A site on a small soluble protein, such as the molybdopterin synthase sulfur carrier subunit from Pseudomonadota, poses a two-part chemical problem. A binder has to cover nonpolar side chains closely enough to exclude water, while giving a partner to each polar or charged group it buries. Here the binder is an antibody Fv. Every structure, and every verdict on whether binding rises, falls or holds, is computed rather than measured.

Target sequence: MIRILYFASLRERLGSDGETVSDAPGSVAALRAALAARGGDWQQAFAGDQRVLVAVNQEMADDASLLKDGDEVGFFPPVTGG

Starting Fv: VH: QVQLQESGPGLVAPSQSLSITCTVSGFSLSSSNVNWVRQPPGKGLEWLGMIRIGGSTNYNSALKSRLSISKDNSKSQVFLKMNSLHTDDTARYYCARNDYLGMGYWGQGTTLTVSS VL: DIVLTQSPASLSASVGETVTITCRASGNIGHYLAWYQQKQGKSPQLLVYYTDHLADGVPSRFSGSGSGTQYSLKINSLQPEDFGSYYCQHNYKGLGTFGGGTKLEIK

Structure prediction before any mutation:
């Protein structure tokens, strides 16, 4: 079971502060893909060209980071650039 | 209300060991990571290390051989130990709660002077 | 380990001016860069996280930018309360490194 938190403007875009997924994907990359596969707002957020930023258990992470049961994942809006 | 408060010996002789305690309130050490940061007088911030929710640690590689961070969740305390003190270890020592946004909550810091 | 080099080390400016402080990383840090403000005699305060996201309560005259190894903090229309020291920090995979700092002084 993985707990997901959505932060900043990502909460408004997704209409959610967070959620729990019962099947723990093996990695952050797998989790992003699963969220994007939902379509709609999740696809627009997670499959887009600008990467949603990620932390695992309150540490900055990347797509290669492994996930295990009990982990917490935070997602943040992409850097918008100047 | 999230608070962190550092307490330490104030003055220590060179070659001795430092022990500083960070006492936290308003959050649980089972739900947040804690960092240690120091600042020598008139100088910049230097990250010392971190202890995670589960108790694993990361340290500044330049200081790793002399540092130890531990905690006691039931007492809401985090401990910084540093061996083989030099006068250059004179600094203000901070603990800070690390959340998803970074180090949003800091203690007031405690001053350590290393002098004979 | 990643080294962060801030420039300038000190900067004098007048109220109402716009200033830019830079932070160069010795390797790619993937936008995982924060900025902290420290006023004289006070603990540091988080201003910016993840390159350009403002912490709660931080005025919109502050902005961050950057990618790869080059990052900046811009302060538009300086106010008297903005003088102090500024530090960049990366916090990737449990490592936290600060830049050397920039002291912003009133001209």
């Amino acid at each position: 079971m993985i707990r997901i938190l959505y932060f900043a403007s990502l909460r408004e875009r997704l209409g959610s502060d967070g959620e729990t997924v019962s099947d723990a994907p093996g990695s952050v990359a797998a989790l992003r893909a699963a969220l994007a596969a939902r379509g709609g707002d999740w696809q627009q957020a997670f499959a887009g060209d600008q990467r949603v930023l990620v932390a695992v258990n309150q540490e900055m992470a990347d797509d290669a980071s492994l996930l295990k049961d009990g982990d917490e994942v935070g997602f943040f809006p992409p850097v918008t650039g100047g | 209300q999230v608070q962190l408060q550092e307490s330490g010996p104030g003055l220590v002789a060179p070659s001795q060991s430092l022990s500083i305690t960070c006492t936290v309130s308003g959050f649980s050490l089972s739900s947040s990571n804690v960092n240690w940061v120091r600042q020598p007088p008139g100088k910049g911030l230097e990250w010392l290390g971190m202890i995670r929710i589960g108790g694993s640690t990361n340290y500044n590689s330049a200081l790793k051989s002399r540092l130890s961070i531990s905690k006691d969740n039931s007492k809401s305390q985090v401990f910084l130990k540093m061996n083989s003190l030099h006068t250059d270890d004179t600094a203000r020592y901070y603990c800070a709660r690390n959340d998803y946004l970074g180090m949003g909550y800091w203690g007031q810091g405690t001053t350590l002077t290393v002098s004979s | 380990d990643i080294v962060l080099t801030q420039s300038p080390a000190s900067l004098s400016a007048s109220v109402g001016e716009t200033v830019t402080i830079t932070c160069r990383a010795s390797g790619n840090i993937g936008h995982y860069l924060a900025w902290y403000q420290q006023k004289q005699g006070k603990s540091p305060q988080l201003l910016v996280y993840y390159t350009d996201h403002l912490a709660d309560g931080v005025p919109s005259r502050f902005s961050g930018s950057g990618s790869g190894t080059q990052y900046s903090l811009k302060i538009n229309s300086l106010q008297p309360e903005d003088f102090g020291s500024y530090y960049c920090q990366h916090n990737y995979k449990g490592l936290g490194t600060f830049g050397g700092g920039t002291k912003l002084e009133i001209k």

HC and LC mark the antibody's heavy and light chains, numbered sequentially along each chain rather than by an antibody scheme. Each candidate is made from the best design so far, called the template, and compared with it. The starting Fv cannot be placed reliably on the target.

## Candidate 1

HC N33→Q/HC Y100→F/LC D52→A lengthens an amide in CDR-H1, removes a hydroxyl in CDR-H3 and removes a charge in CDR-L2. The old residues have no known contacts. As for this trio, the binder is predicted to end up binding worse. No dependable binding geometry emerges, so contacts cannot explain the loss.

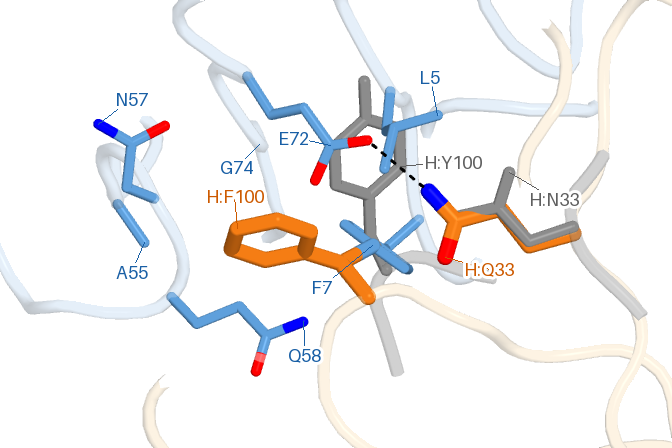
HC N33→Q/HC Y100→F near target F7, N57 and Q58, with the old binder laid onto the new pose, old side chains gray, new ones orange and target residues blue. In every panel, a dashed line is a polar contact in that particular model; the text counts only contacts that most of the models share.

## Candidate 2

HC Y100→V/LC H53→Y/LC N91→L trades a CDR-H3 ring for a short branched side chain, enlarges a ring in CDR-L2 and makes a CDR-L3 position nonpolar. What the originals touch is unknown. Carrying these replacements, the modelled complex appears less stable than the template's. Its orientation is too uncertain to suggest why.

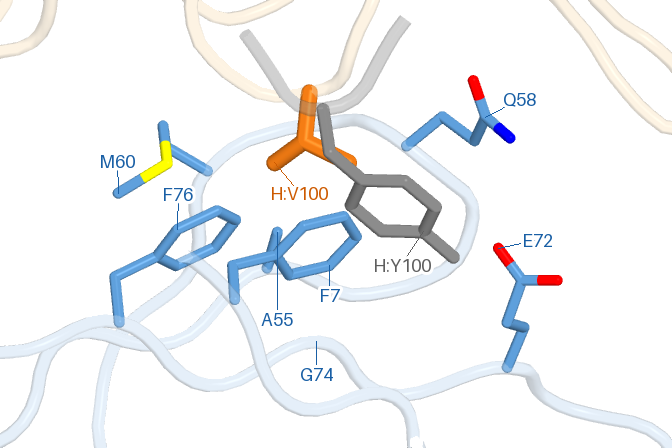
HC Y100→V with target F7, A55 and F76.

## Candidate 3

HC S31→T/HC Y100→G/LC H53→W adds a methyl in CDR-H1, deletes the CDR-H3 tyrosine's side chain and puts an indole in CDR-L2, all at positions without established partners. This variant's predicted affinity probably sinks below the template's. No new contacts can be assigned. Glycine may loosen the loop, but that is general chemistry only.

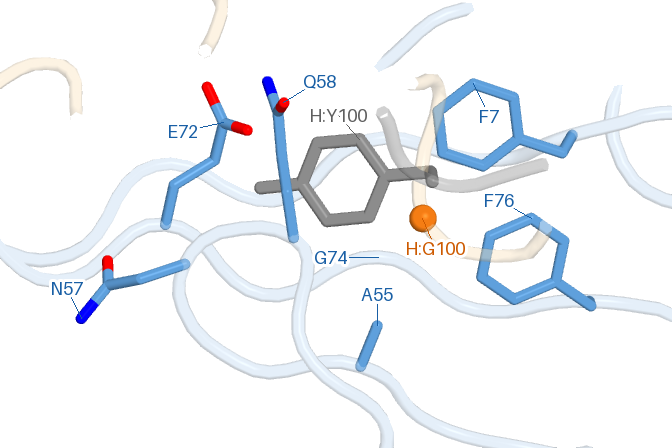
HC Y100→G with target F7, A55 and G74.

## Candidate 4

HC N33→Q/LC Y32→N pairs the longer CDR-H1 amide with a small polar replacement for a CDR-L1 ring. Neither original has a known partner. There is reason to expect that the pair makes binding weaker. The interface stays undefined, and either replacement could be responsible.

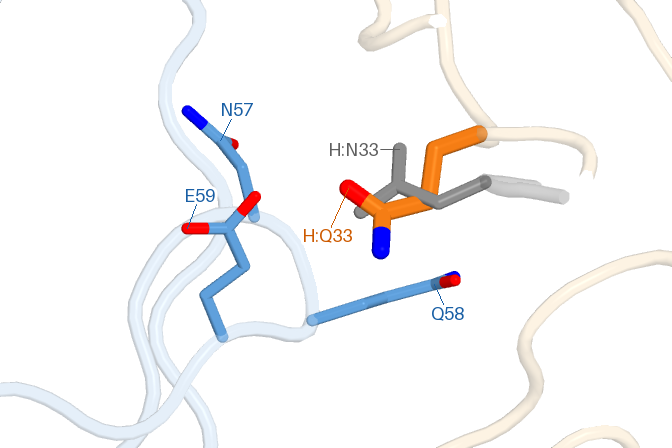
HC N33→Q with target N57, Q58 and E59.

## Candidate 5

HC R52→L/LC D52→Q/LC N91→Y removes a positive charge from CDR-H2 and a negative one from CDR-L2, and adds a ring to CDR-L3. The old contacts are undetermined. Our model suggests that this hinders recognition of the target. It offers no trustworthy contacts, although losing an arginine could plausibly matter against an acidic protein like this one.

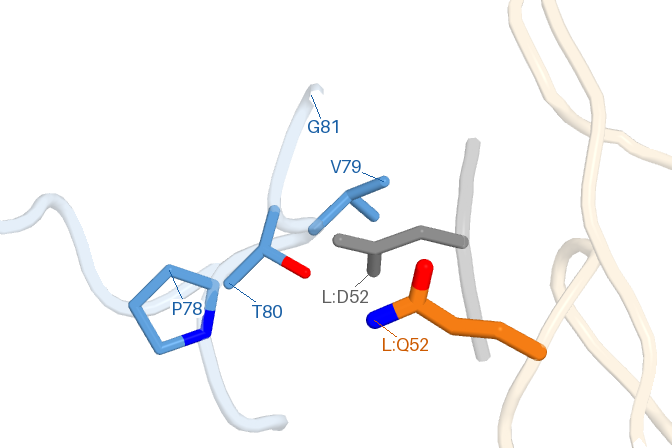
LC D52→Q with target P78, V79 and T80.

## Candidate 6

HC R97→T/HC Y100→F changes the base of CDR-H3 and again removes the tyrosine hydroxyl, with no old contacts to go on. The binder is predicted to end up binding worse, and still lacks a settled position. An arginine at this loop's base often supports its shape, so threonine might cost something indirectly.

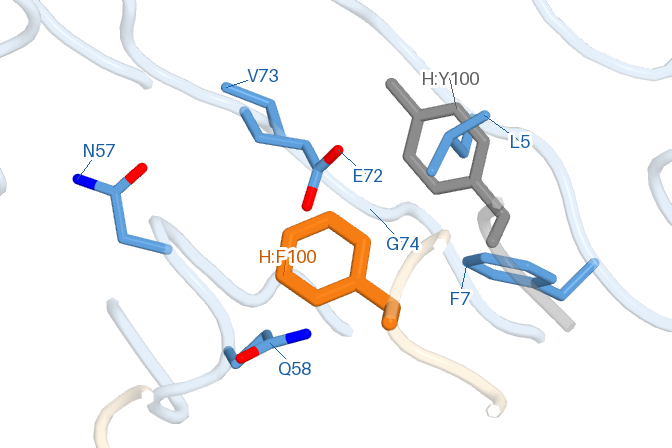
HC Y100→F near target L5, F7 and G74, with the old binder laid onto the new pose.

## Candidate 7

HC D99→S/HC Y100→G/LC Y50→F strips a charge and a ring from CDR-H3 and a hydroxyl from CDR-L2. None of the originals has an identified partner. With these replacements, the computed complex appears less stable than the template's. The cause is unresolved, though both candidates with glycine at HC 100 have now lost.

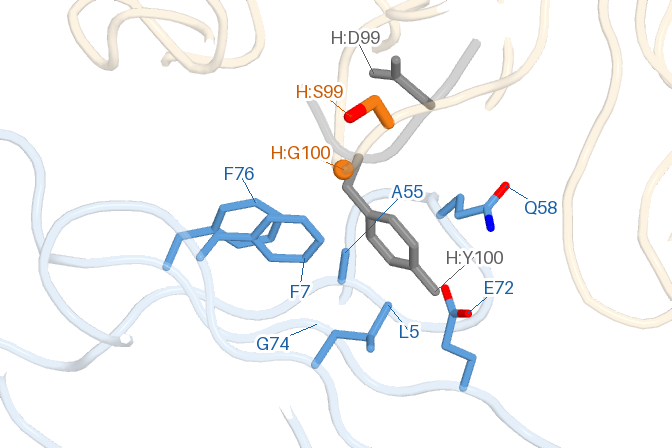
HC D99→S/HC Y100→G with target F7, Q58 and F76.

## Candidate 8

HC S31→N/HC R52→K/LC Y32→N puts amides in CDR-H1 and CDR-L1 and changes the CDR-H2 cation. The original interactions are unknown. The variant's modelled affinity probably falls below the template's. Lysine keeps arginine's charge with fewer hydrogen-bonding options, but there is no credible interface against which to check that explanation.

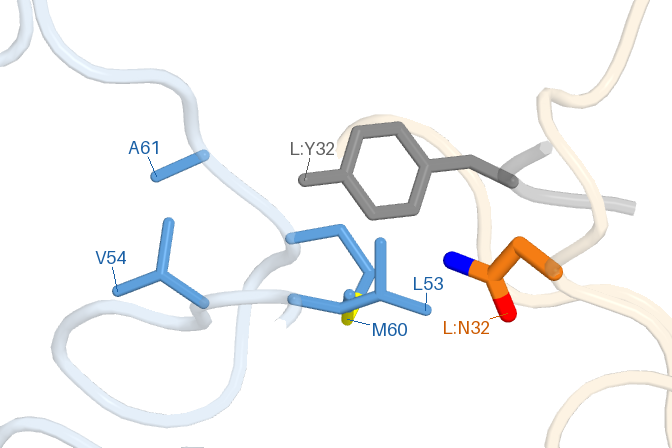
LC Y32→N with target L53, M60 and A61.

## Candidate 9

HC N33→R/HC N98→D/HC D99→R adds an arginine to CDR-H1, shifts a CDR-H3 acid back one position and puts another arginine in its place. The old residues are unmapped. We can expect this to make binding weaker. Contacts remain unreadable, and extra positive charge does not seem sufficient in itself.

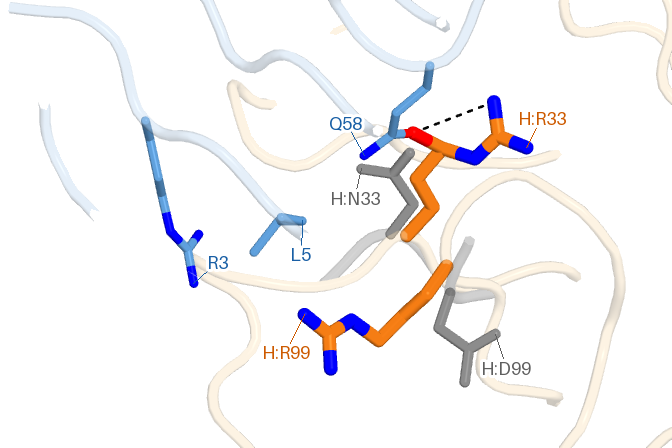
HC N33→R/HC D99→R near target R3, L5 and Q58, with the old binder laid onto the new pose.

## Candidate 10

HC N33→Q/HC Y100→F repeats the HC part of candidate 1, where the original partners are unknown. The model suggests that this pair hinders recognition. No firm placement results, but the comparison shows that a loss occurs even without LC D52→A.

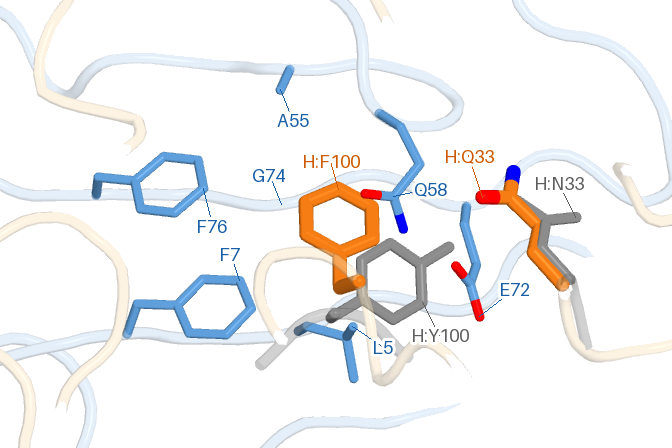
HC N33→Q/HC Y100→F near target F7, Q58 and F76, with the old binder laid onto the new pose.

## Candidate 11

HC N33→Q/LC D52→A takes another pair from candidate 1, again without known starting contacts. As for this pair, the binder ends up binding worse in the prediction, with no reliable interface. All four candidates containing HC N33→Q have lost, which casts suspicion on it, although it never appears alone.

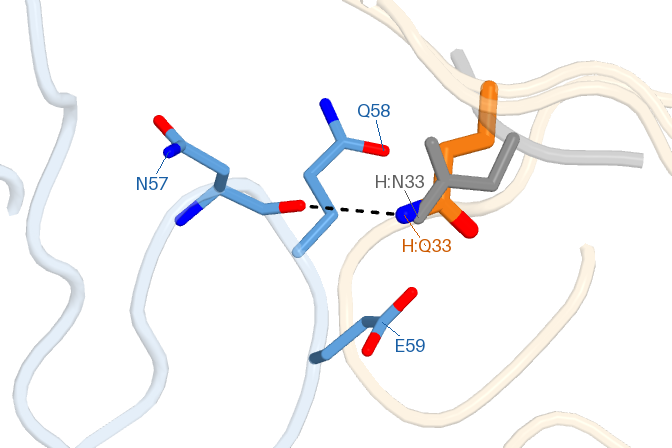
HC N33→Q with target N57, Q58 and E59.

## Candidate 12

HC N98→T/LC Y32→W/LC K93→R puts a branched side chain in CDR-H3, a larger ring in CDR-L1 and a different cation in CDR-L3. The originals' neighbors on the target are undefined. Carrying these, the predicted complex appears less stable than the template's. The structure is too doubtful to supply a reason.

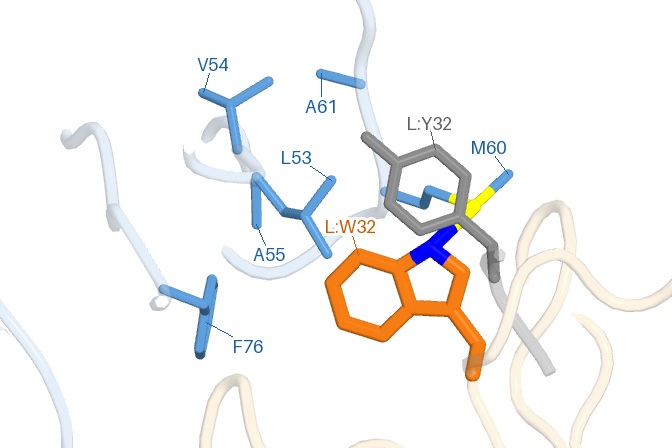
LC Y32→W with target L53, M60 and F76.

## Candidate 13

HC R52→N/LC Y32→I/LC Y50→W neutralizes the CDR-H2 arginine and replaces two LC tyrosines with more hydrophobic residues. None has an assigned contact. The variant's computed affinity probably drops below the template's, and its placement is unresolved. Leucine, lysine and asparagine at HC 52 have now all accompanied losses.

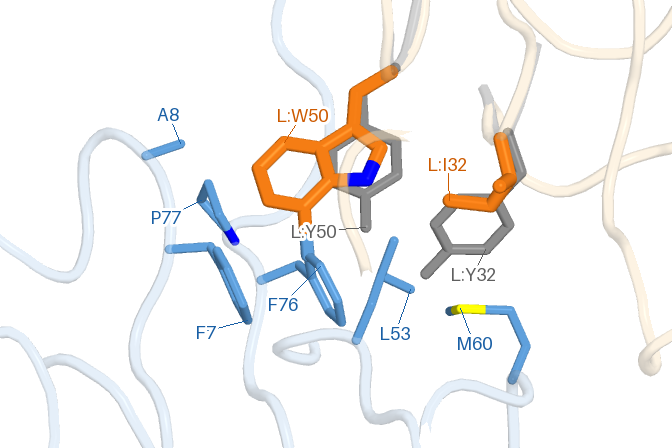
LC Y32→I/LC Y50→W near target F7, M60 and F76, with the old binder laid onto the new pose.

## Candidate 14

HC Y100→V/LC D52→A/LC H53→Y shrinks the CDR-H3 ring to valine and makes CDR-L2 less polar. The old contacts are unknown. There is reason to expect weaker binding. No usable contacts appear, and substituting LC D52→A for LC N91→L does not rescue candidate 2.

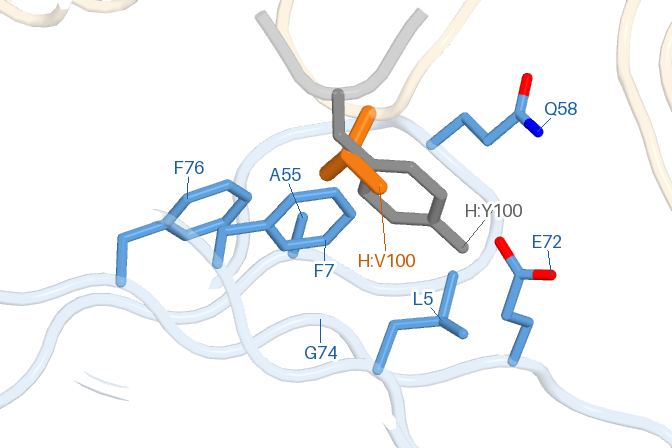
HC Y100→V with target F7, A55 and F76.

## Candidate 15

HC Y100→F/LC Y32→T/LC D52→A removes the CDR-H3 hydroxyl, shrinks the CDR-L1 ring to threonine and removes the CDR-L2 charge. The originals have no known partners. Our model suggests that this greatly enhances recognition, and it becomes the template.

An interface can now be read. HC F100 lies against target F7, A55, G74 and F76, a nonpolar patch on the β-sheet where a buried hydroxyl might lack a partner. LC A52 rests on target V79, plausibly a better neighbor for a methyl than for a carboxylate. LC T32 only grazes target M60.

Candidate 1 shares two of these replacements and loses, so keeping HC N33, introducing LC T32, or both seem to matter. Small size alone is not a demonstrated explanation at LC 32, since both asparagine candidates lose. The credit belongs to the combination.

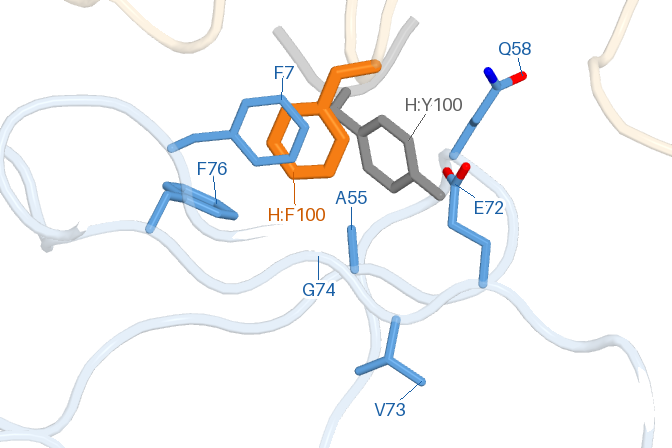
HC Y100→F with target F7, A55, G74 and F76.

## Candidate 16

HC S31→N/HC F100→L alters CDR-H1 and CDR-H3. In the template, the serine just brushes target Q58 and E72, while the phenylalanine covers target F7, A55, G74 and F76. As for this pair, the binder is predicted to end up binding better, and both replacements carry forward.

HC N31 lies against target R3 and hydrogen-bonds to it, including through the backbone. HC L100 gives up target A55 but keeps the other three contacts, and neighboring HC L101 gains target M60. An amide oxygen suits arginine's donors, and leucine may let the loop settle differently. Neither replacement is isolated, and HC S31→N also appears in losing candidate 8, so context probably matters.

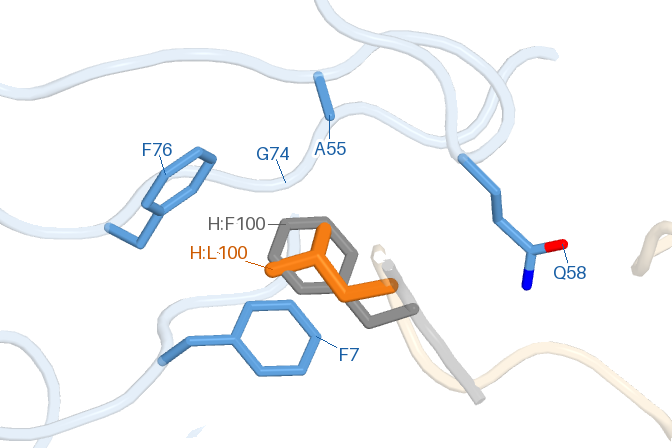
HC F100→L with target F7, G74 and F76.

## Candidate 17

HC I53→P/HC D99→H/HC L100→F changes CDR-H2 and CDR-H3. In the template, the isoleucine rests on target N57, the aspartate lightly touches target F7 and Q58, and the leucine meets target F7, G74 and F76. Carrying these replacements, the modelled complex appears far less stable than the template's.

HC P53 still meets target N57, HC H99 only skims target F7, and HC F100 regains target A55. Elsewhere, HC N31 stops packing against target R3, and both HC S32 and HC N98 lose hydrogen bonds to target Q58. Phenylalanine works in candidate 15, so a plausible reading is that proline, histidine or the combination shifts the loops and disrupts this polar network.

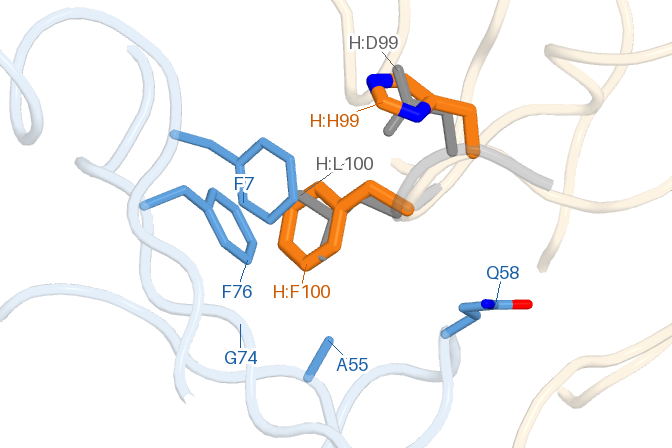
HC D99→H/HC L100→F with target F7, Q58 and F76.

## What the target wants

The best design is candidate 16, which carries HC S31→N/HC Y100→L/LC Y32→T/LC D52→A. It is predicted to bind far better than the start, and its modelled interface is moderately confident.

Final Fv: VH: QVQLQESGPGLVAPSQSLSITCTVSGFSLSNSNVNWVRQPPGKGLEWLGMIRIGGSTNYNSALKSRLSISKDNSKSQVFLKMNSLHTDDTARYYCARNDLLGMGYWGQGTTLTVSS VL: DIVLTQSPASLSASVGETVTITCRASGNIGHTLAWYQQKQGKSPQLLVYYTAHLADGVPSRFSGSGSGTQYSLKINSLQPEDFGSYYCQHNYKGLGTFGGGTKLEIK

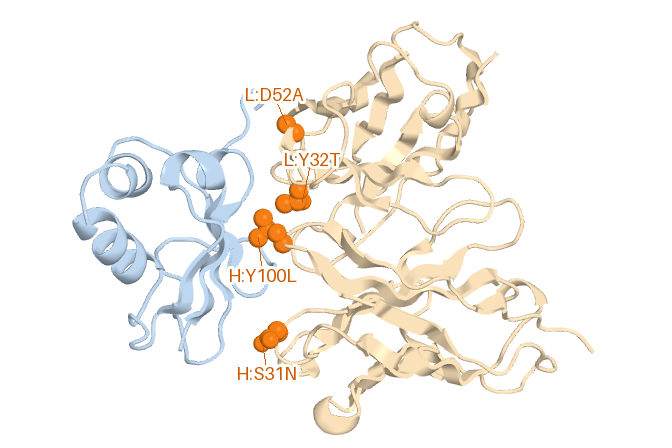
The whole final complex, with the target pale blue, the binder pale orange and side chains that differ from the start as orange spheres.

The predictions favor a nonpolar center. HC L100 and HC L101 together cover target F7, M60, G74 and F76, with LC Y49 on target F7 and LC Y50 spanning target L53, M60, F76 and V79. Leucine or phenylalanine can serve at HC 100, whereas valine and glycine appear only in losing combinations.

Around target V79, they favor a small uncharged residue at LC 52, alongside LC H31, LC T51 and LC H53. LC H53 also meets target A8 and hydrogen-bonds to the backbone of target P77. Nearby, LC T32 belongs to the successful combination despite making little contact.

At the rim, they favor matched polar groups. HC N31 engages target R3, while HC S32, HC N33 and HC N98 hydrogen-bond to target Q58. HC N33 also bonds to the backbone of target N57, a residue HC I53 rests against. Salt bridges join HC R52 to target E59 and LC D56 to target R11.

Since replacements always come in groups, the warnings are tentative. The predictions argue against lengthening HC N33, replacing HC R52, enlarging LC H53, or gaining nonpolar contact at the expense of the hydrogen bonds around target Q58.